Interviewer: The target is an anti-sigma factor antagonist from Pseudomonadales.

Target sequence: MTSENTVSLRPATRFDFNSFRDFRNAYEAALENTAVRLLIVDMKDVQYIDSAALGILLLLRDRATSLNKQVELHNLQGTAKEVLEIANFQKIFTIR

Starting nanobody, numbered sequentially rather than by an antibody scheme: EVKLVESGGGLVQPGGSLRLSCAASGRISDDYLLGWYRQTPGKQRDLVAGIYSPAMGLYGDSVKGRFTISRDNTKNTVYLQMNSLKPEDTAVYYCAARRNRGGRLVTDTYWGQGTQVTVSS

Modelled complex:
Amino acid sequence: MTSENTVSLRPATRFDFNSFRDFRNAYEAALENTAVRLLIVDMKDVQYIDSAALGILLLLRDRATSLNKQVELHNLQGTAKEVLEIANFQKIFTIR
Amino acid sequence: EVKLVESGGGLVQPGGSLRLSCAASGRISDDYLLGWYRQTPGKQRDLVAGIYSPAMGLYGDSVKGRFTISRDNTKNTVYLQMNSLKPEDTAVYYCAARRNRGGRLVTDTYWGQGTQVTVSS
């Protein structure tokens, strides 16, 4: 049987404190699938990000690592890209 | 109790588009993943796309970039826009509402009856 081994999360325009519960619930649902090996956070719609969202990305990375799964950030642009670069996230995530 | 009714399936040529709708009756709390799964004969149901609130979409890799899930909370309706359809997208598509309970496998799952999507020349 073929199963999906890559899943993408796509936050909307604002990825901020108000997104925290939904993002956590979504990534926990993705990571519970034992066939999934890679989780992509697709940032192409994100125009705003705050420090709470940076924190939850770090929690996601730690959670995925504990399950021997990988996380990538894709399609960073605009202000969100600048914020993540200032925070040096390119040093701790694969960014594409 | 939640009842889910799918619509919008049908026959389409490769490269075409379809839009699936799933109308939910009853109250769905914010902690449900509303989503679409698909199944071909002899295989398990695979995740296609899921959504928590309008702000957070979840996609299987085989449909990434081609399919878009959205939710209208005011109408209790979830949509799946399917573009650039391929023959391998042929399947029965099921709407589902699943509840994540503290990182454990969801214990409350509601399924629709399914809608057939066929992509063929």

Designer: Every structure and outcome here is a computed prediction, with no experimental check behind it.

Interviewer: How does the binder fare with L33F+M56W, in CDR1 and CDR2?

Designer: It ranks worse than the start, and no reliable binding pose emerges. Beforehand, binder Met56 rests against target Pro11, Asp22 and Phe23, while Leu33 only grazes target Ala29. A rigid tryptophan may not fit where flexible methionine does, but either edit could be responsible.

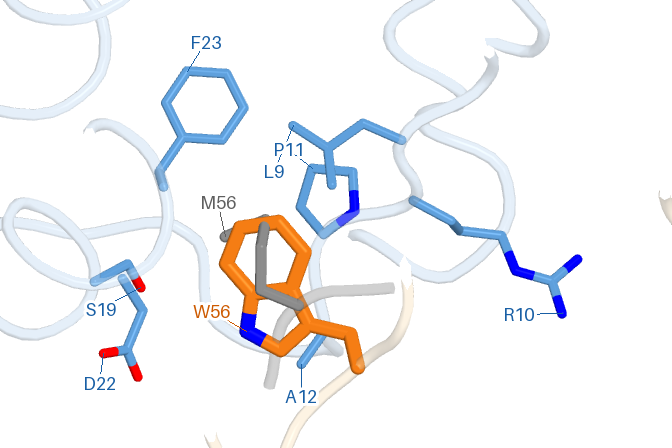
M56W near target Pro11, Asp22 and Phe23, with the old side chain gray, the new one orange and target residues blue. Here and below, any dashes link polar atoms that lie close in one sampled model; some don't hold up in repeat predictions, and the text doesn't count them.

Interviewer: What about D31Q+M56N, in the same loops?

Designer: This candidate also ranks worse, and its placement is uncertain. Binder Asp31 has no stable contact to lose, so I suspect position 56, where a short, polar asparagine would poorly replace methionine's hydrophobic packing. The paired edits leave that unproven.

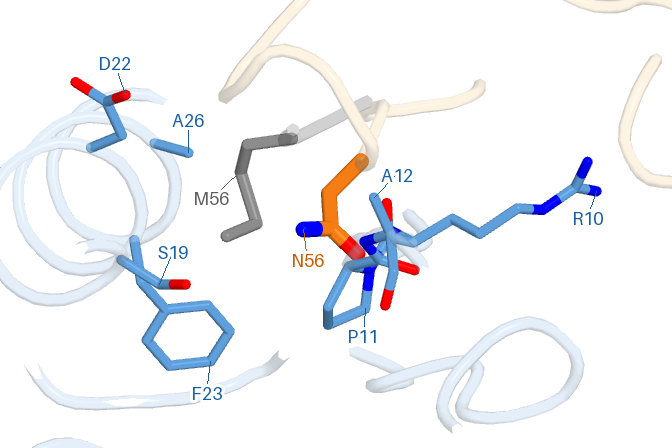
M56N laid onto the earlier pose, near target Pro11, Asp22 and Phe23.

Interviewer: And D31N+G57S?

Designer: The ranking is essentially unchanged, so the start remains the running best. In CDR2, Ser57 keeps glycine's backbone hydrogen bond to the backbone of target Arg10. Binder Asn31 just brushes target Arg21, and neighbouring Asp30 loses its salt bridge to that arginine with no evident net cost.

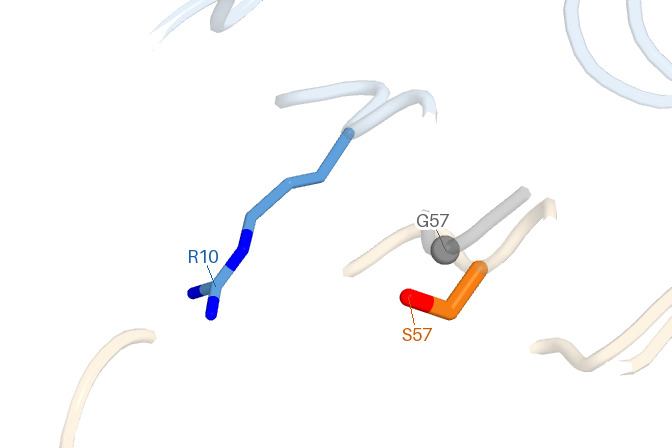
G57S beside target Arg10.

Interviewer: What does Y52D do in CDR2?

Designer: It is predicted to diminish binding sharply. Binder Tyr52 lies against Asp22, Asn25 and Ala26 on a target helix, and with aspartate there is no dependable pose. Removing the broad ring probably costs packing, and a negative charge near target Asp22 may add repulsion.

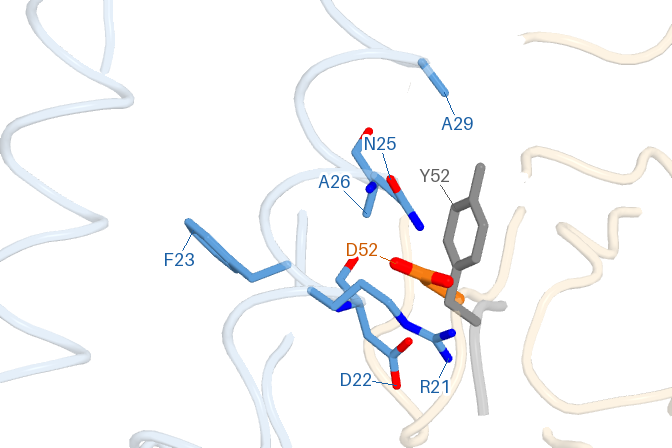
Y52D laid onto the earlier pose, near target Asp22, Asn25 and Ala26.

Interviewer: How does G57T compare with the start?

Designer: The modelled interface improves greatly, making this the running best. Thr57 keeps the backbone bond to target Arg10, and the contacts change elsewhere. Binder Asp31 now meets target Arg21, while in the framework Lys43 hydrogen-bonds to the backbone of target Met1 and Asp46 touches target Ser3. The hydrogen bonds from binder Ser53 and Ala55 to target Asp22 and Ala12, respectively, disappear. Glycine is very flexible, so threonine may steady the stretch of CDR2 that pairs with the target's strand.

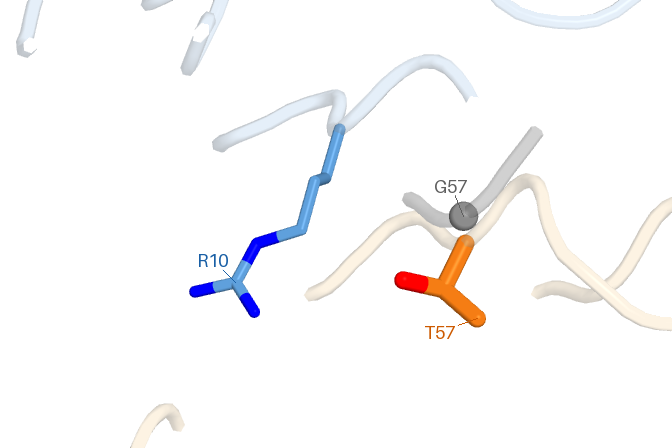
G57T beside target Arg10.

Interviewer: With Thr57 carried forward, what happens with Y59G?

Designer: The candidate ranks far worse and cannot be placed with confidence. Binder Tyr59, in CDR2, pairs backbone to backbone with target Ser8. Glycine could make that bond too, so the contact alone doesn't explain the result. Added flexibility or the missing ring may unsettle the strand.

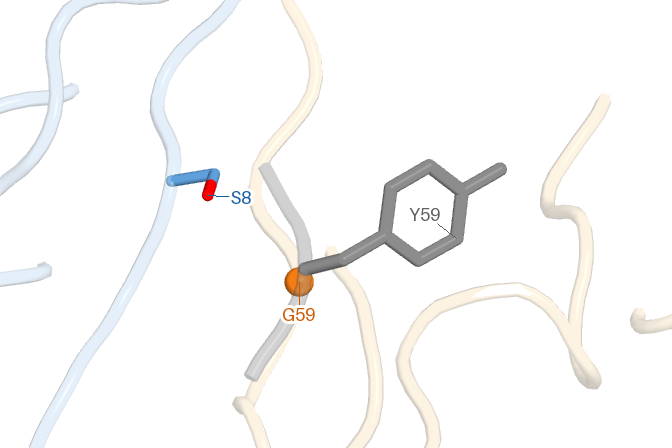
Y59G beside target Ser8.

Interviewer: What comes of N100Y, in CDR3?

Designer: It ranks about the same and is not kept. Binder Asn100 only skims target Asn25 and Glu28. Tyrosine lies against target Asn25 and Ala29 and makes hydrogen bonds with Asn25 and Glu32. However, binder Asp31, Lys43 and Leu47 lose their contacts with target Arg21, Met1 and Val7, which may offset the local gains.

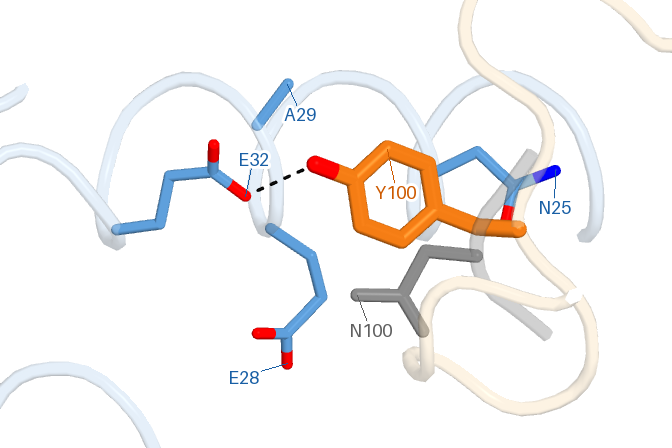
N100Y near target Asn25, Glu28, Ala29 and Glu32.

Interviewer: Back in CDR2, what about T57L?

Designer: Predicted binding holds level, and Thr57 stays. Leucine preserves the backbone bond to target Arg10 and also leans on that residue, while binder Asn100 settles against target Asn25. Since leucine does as well, threonine's hydroxyl and its branching next to the backbone both seem dispensable.

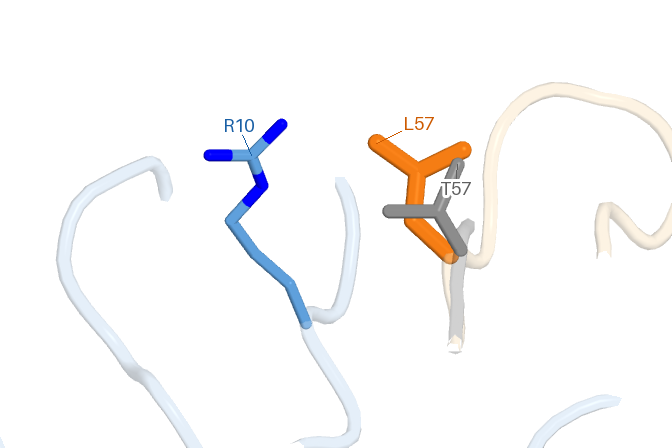
T57L beside target Arg10.

Interviewer: How does D31Y+Y59N turn out?

Designer: The modelled interface deteriorates badly, leaving no trustworthy pose. In the running best, binder Asp31 touches target Arg21 and Tyr59 pairs with target Ser8. Either edit could do harm, though the result agrees with Y59G in suggesting that the tyrosine side chain matters.

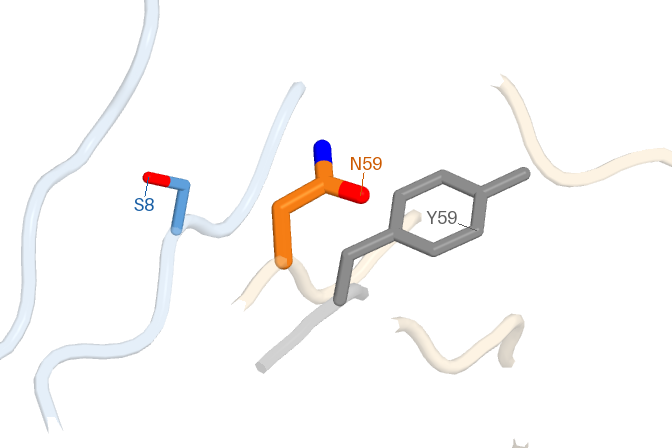
Y59N beside target Ser8.

Interviewer: And L33R+Y52H?

Designer: That pair ranks far worse. Binder Arg33 gains packing against target Ala29 and a salt bridge to Glu32. His52 still touches target Asn25 and Ala26, but lacks tyrosine's contact with Asp22 and its hydrogen bond to Asn25. Binder Asp31 also leaves target Arg21. The smaller ring is a plausible cause, given Y52D, but is not isolated here. A new salt bridge does not guarantee a better candidate.

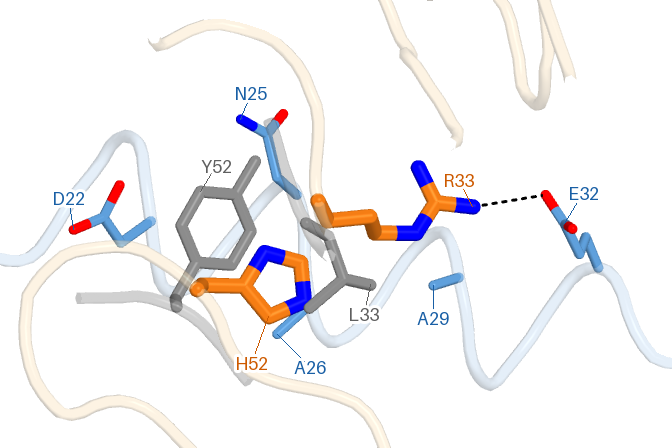
L33R+Y52H near target Asp22, Asn25, Ala26, Ala29 and Glu32.

Interviewer: What is the effect of T57E?

Designer: There is little change in rank, so the running best stands. Glutamate keeps the backbone bond to target Arg10 and adds a salt bridge with it. Threonine, leucine and glutamate perform alike despite their different chemistry, which suggests that supporting the backbone pairing is what counts. Serine gave no gain alongside D31N, so a somewhat larger side chain may be needed.

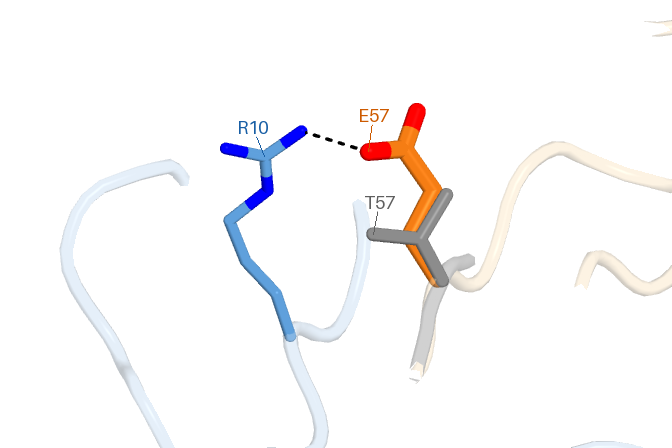
T57E beside target Arg10.

Interviewer: One position along, what does L58Q do?

Designer: It is predicted to diminish binding greatly, and the pose becomes uncertain. Binder Leu58 contacts Leu9 on the target's strand and Ala26 on its helix. Glutamine is roughly as large but polar, and probably suits that hydrophobic patch poorly, because burying an amide without hydrogen-bond partners is costly.

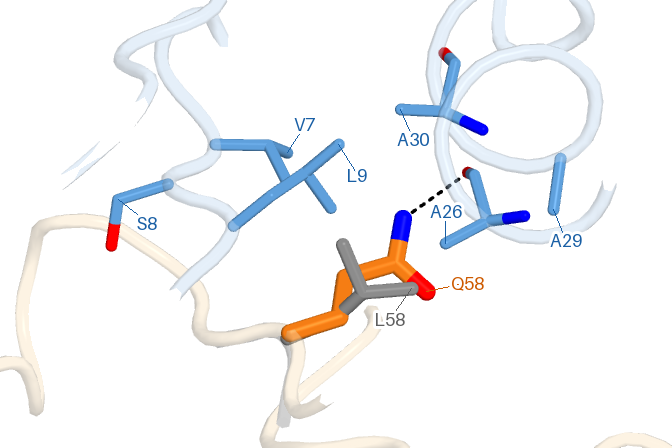
L58Q near target Val7, Leu9 and Ala26.

Interviewer: How about L33F+R101N, in CDR1 and CDR3?

Designer: This candidate ranks much worse. Binder Phe33 sits more fully against target Ala29, and Asn100 gains packing with target Asn25, while position 101 has no lasting contact before or after. Binder Asp30 and Asp31 both lose target Arg21, and Leu47 loses target Val7. Every candidate that enlarges Leu33 has ranked worse, so bulk there may shift the binder, but each carried a second edit.

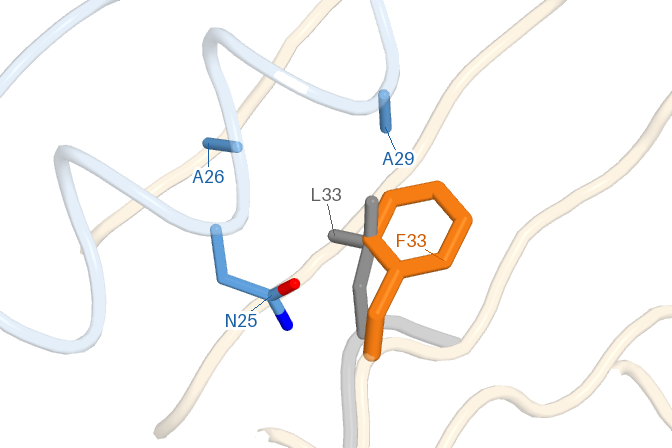
L33F near target Asn25, Ala26 and Ala29.

Interviewer: What happens with P54N+R99F, in CDR2 and CDR3?

Designer: The modelled interface improves, and both edits join the running best. Neither old residue has a consistent contact, and the new ones touch only lightly, Asn54 at target Ala12 and Asp22, and Phe99 at target Asn25. Elsewhere, binder Tyr52 gains a hydrogen bond to the backbone of target Ala26, the Arg98 backbone bonds to target Asn25, and Thr40 meets target Met1. Binder Asp30 and Asp31 let go of target Arg21. The benefit may come from loop rearrangement, and neither edit can be credited alone.

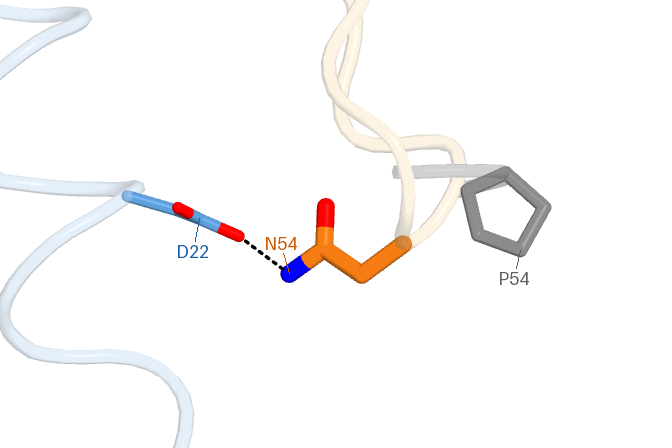
P54N near target Asp22, with the old binder laid onto the new pose.

Interviewer: On that design, how does R98K fare?

Designer: It ranks far worse. Binder Arg98, in CDR3, hydrogen-bonds to target Asn25, lies along Asn25 and Ala29, and forms a salt bridge with Glu32. Lysine retains only the salt bridge. Charge alone appears insufficient, and arginine's reach and flat, hydrogen-bonding tip probably matter along this helix.

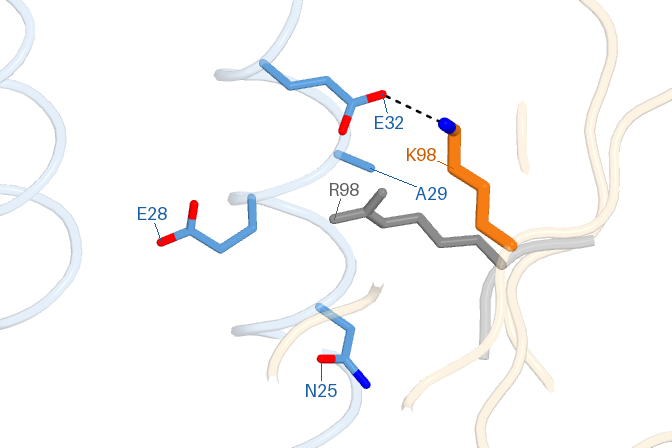
R98K near target Asn25, Ala29 and Glu32.

Interviewer: What about G102P, also in CDR3?

Designer: It is predicted to boost binding and becomes the running best. Binder Gly102 only grazes target Arg21, and proline has no persistent target contact, so contacts don't explain the gain. Proline restricts the backbone and might hold the loop in a useful shape.

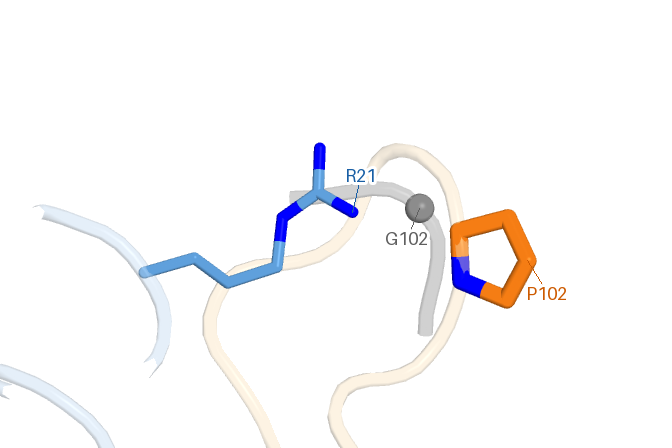
G102P near target Arg21.

Interviewer: And M56L, in CDR2?

Designer: The modelled interface deteriorates steeply. In the running best, Met56 reaches target Leu9, Pro11, Asp22, Phe23 and Ala26. Leucine gives up Asp22 and Ala26. Binder Tyr52 also loses its hold on target Ala26, and Asn100 its hydrogen bond to target Asn25, although Arg98 gains one to that residue's backbone. Methionine's long, unbranched chain seems to fit between strand and helix, which is consistent with the tryptophan and asparagine candidates too.

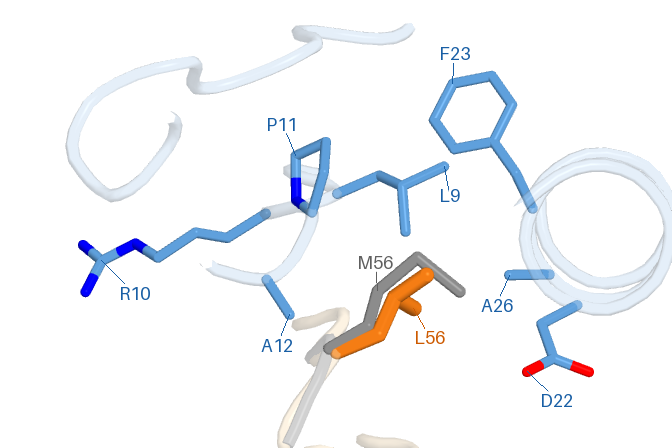
M56L near target Leu9, Pro11, Asp22, Phe23 and Ala26.

Interviewer: Which design is best overall?

Designer: The one carrying P54N+G57T+R99F+G102P. It ranks far better than the start, and its interface is predicted with confidence.

Its sequence is: EVKLVESGGGLVQPGGSLRLSCAASGRISDDYLLGWYRQTPGKQRDLVAGIYSNAMTLYGDSVKGRFTISRDNTKNTVYLQMNSLKPEDTAVYYCAARFNRPGRLVTDTYWGQGTQVTVSS

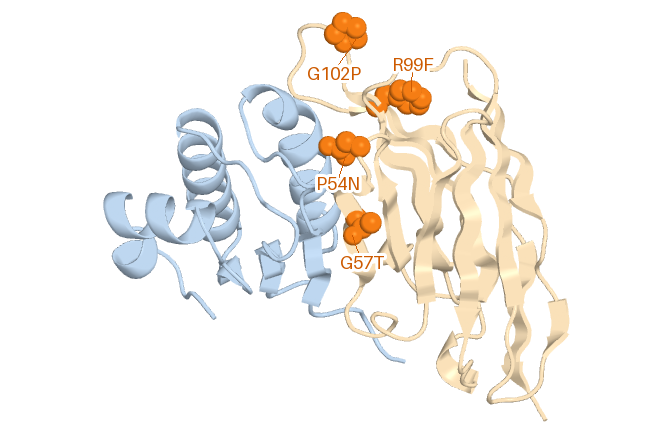
The whole final complex, with the target pale blue, the binder pale orange and side chains that differ from the start as orange spheres.

Interviewer: So what does this target want from a binder?

Designer: The predictions favor backbone pairing along its strand, with binder Thr57, Tyr59 and Asp61 bonded to target Arg10, Ser8 and Thr6. Position 57 does better with threonine, leucine or glutamate than with glycine, and position 59 is best left as tyrosine. The framework adds contacts, including Leu47 with target Val7 and a salt bridge from Lys64 to target Asp42, though no edit tests them.

Between the target's strand and helix, they favor closely fitting hydrophobic side chains, namely methionine at binder position 56 and leucine at 58. Along the helix, they favor binder Tyr52 over target Asp22, Asn25 and Ala26, and binder Arg98 reaching from target Asn25 to Glu32. Binder Pro102 and the pair of Asn54 and Phe99 are worth keeping, perhaps for loop shape.

The predictions argue against glycine in the pairing strand, a polar residue at 58, a smaller residue at 52 and, less certainly, extra bulk at 33. Even similar-looking replacements at 56 and 98 rank far worse, and added contacts alone do not ensure a better modelled interface.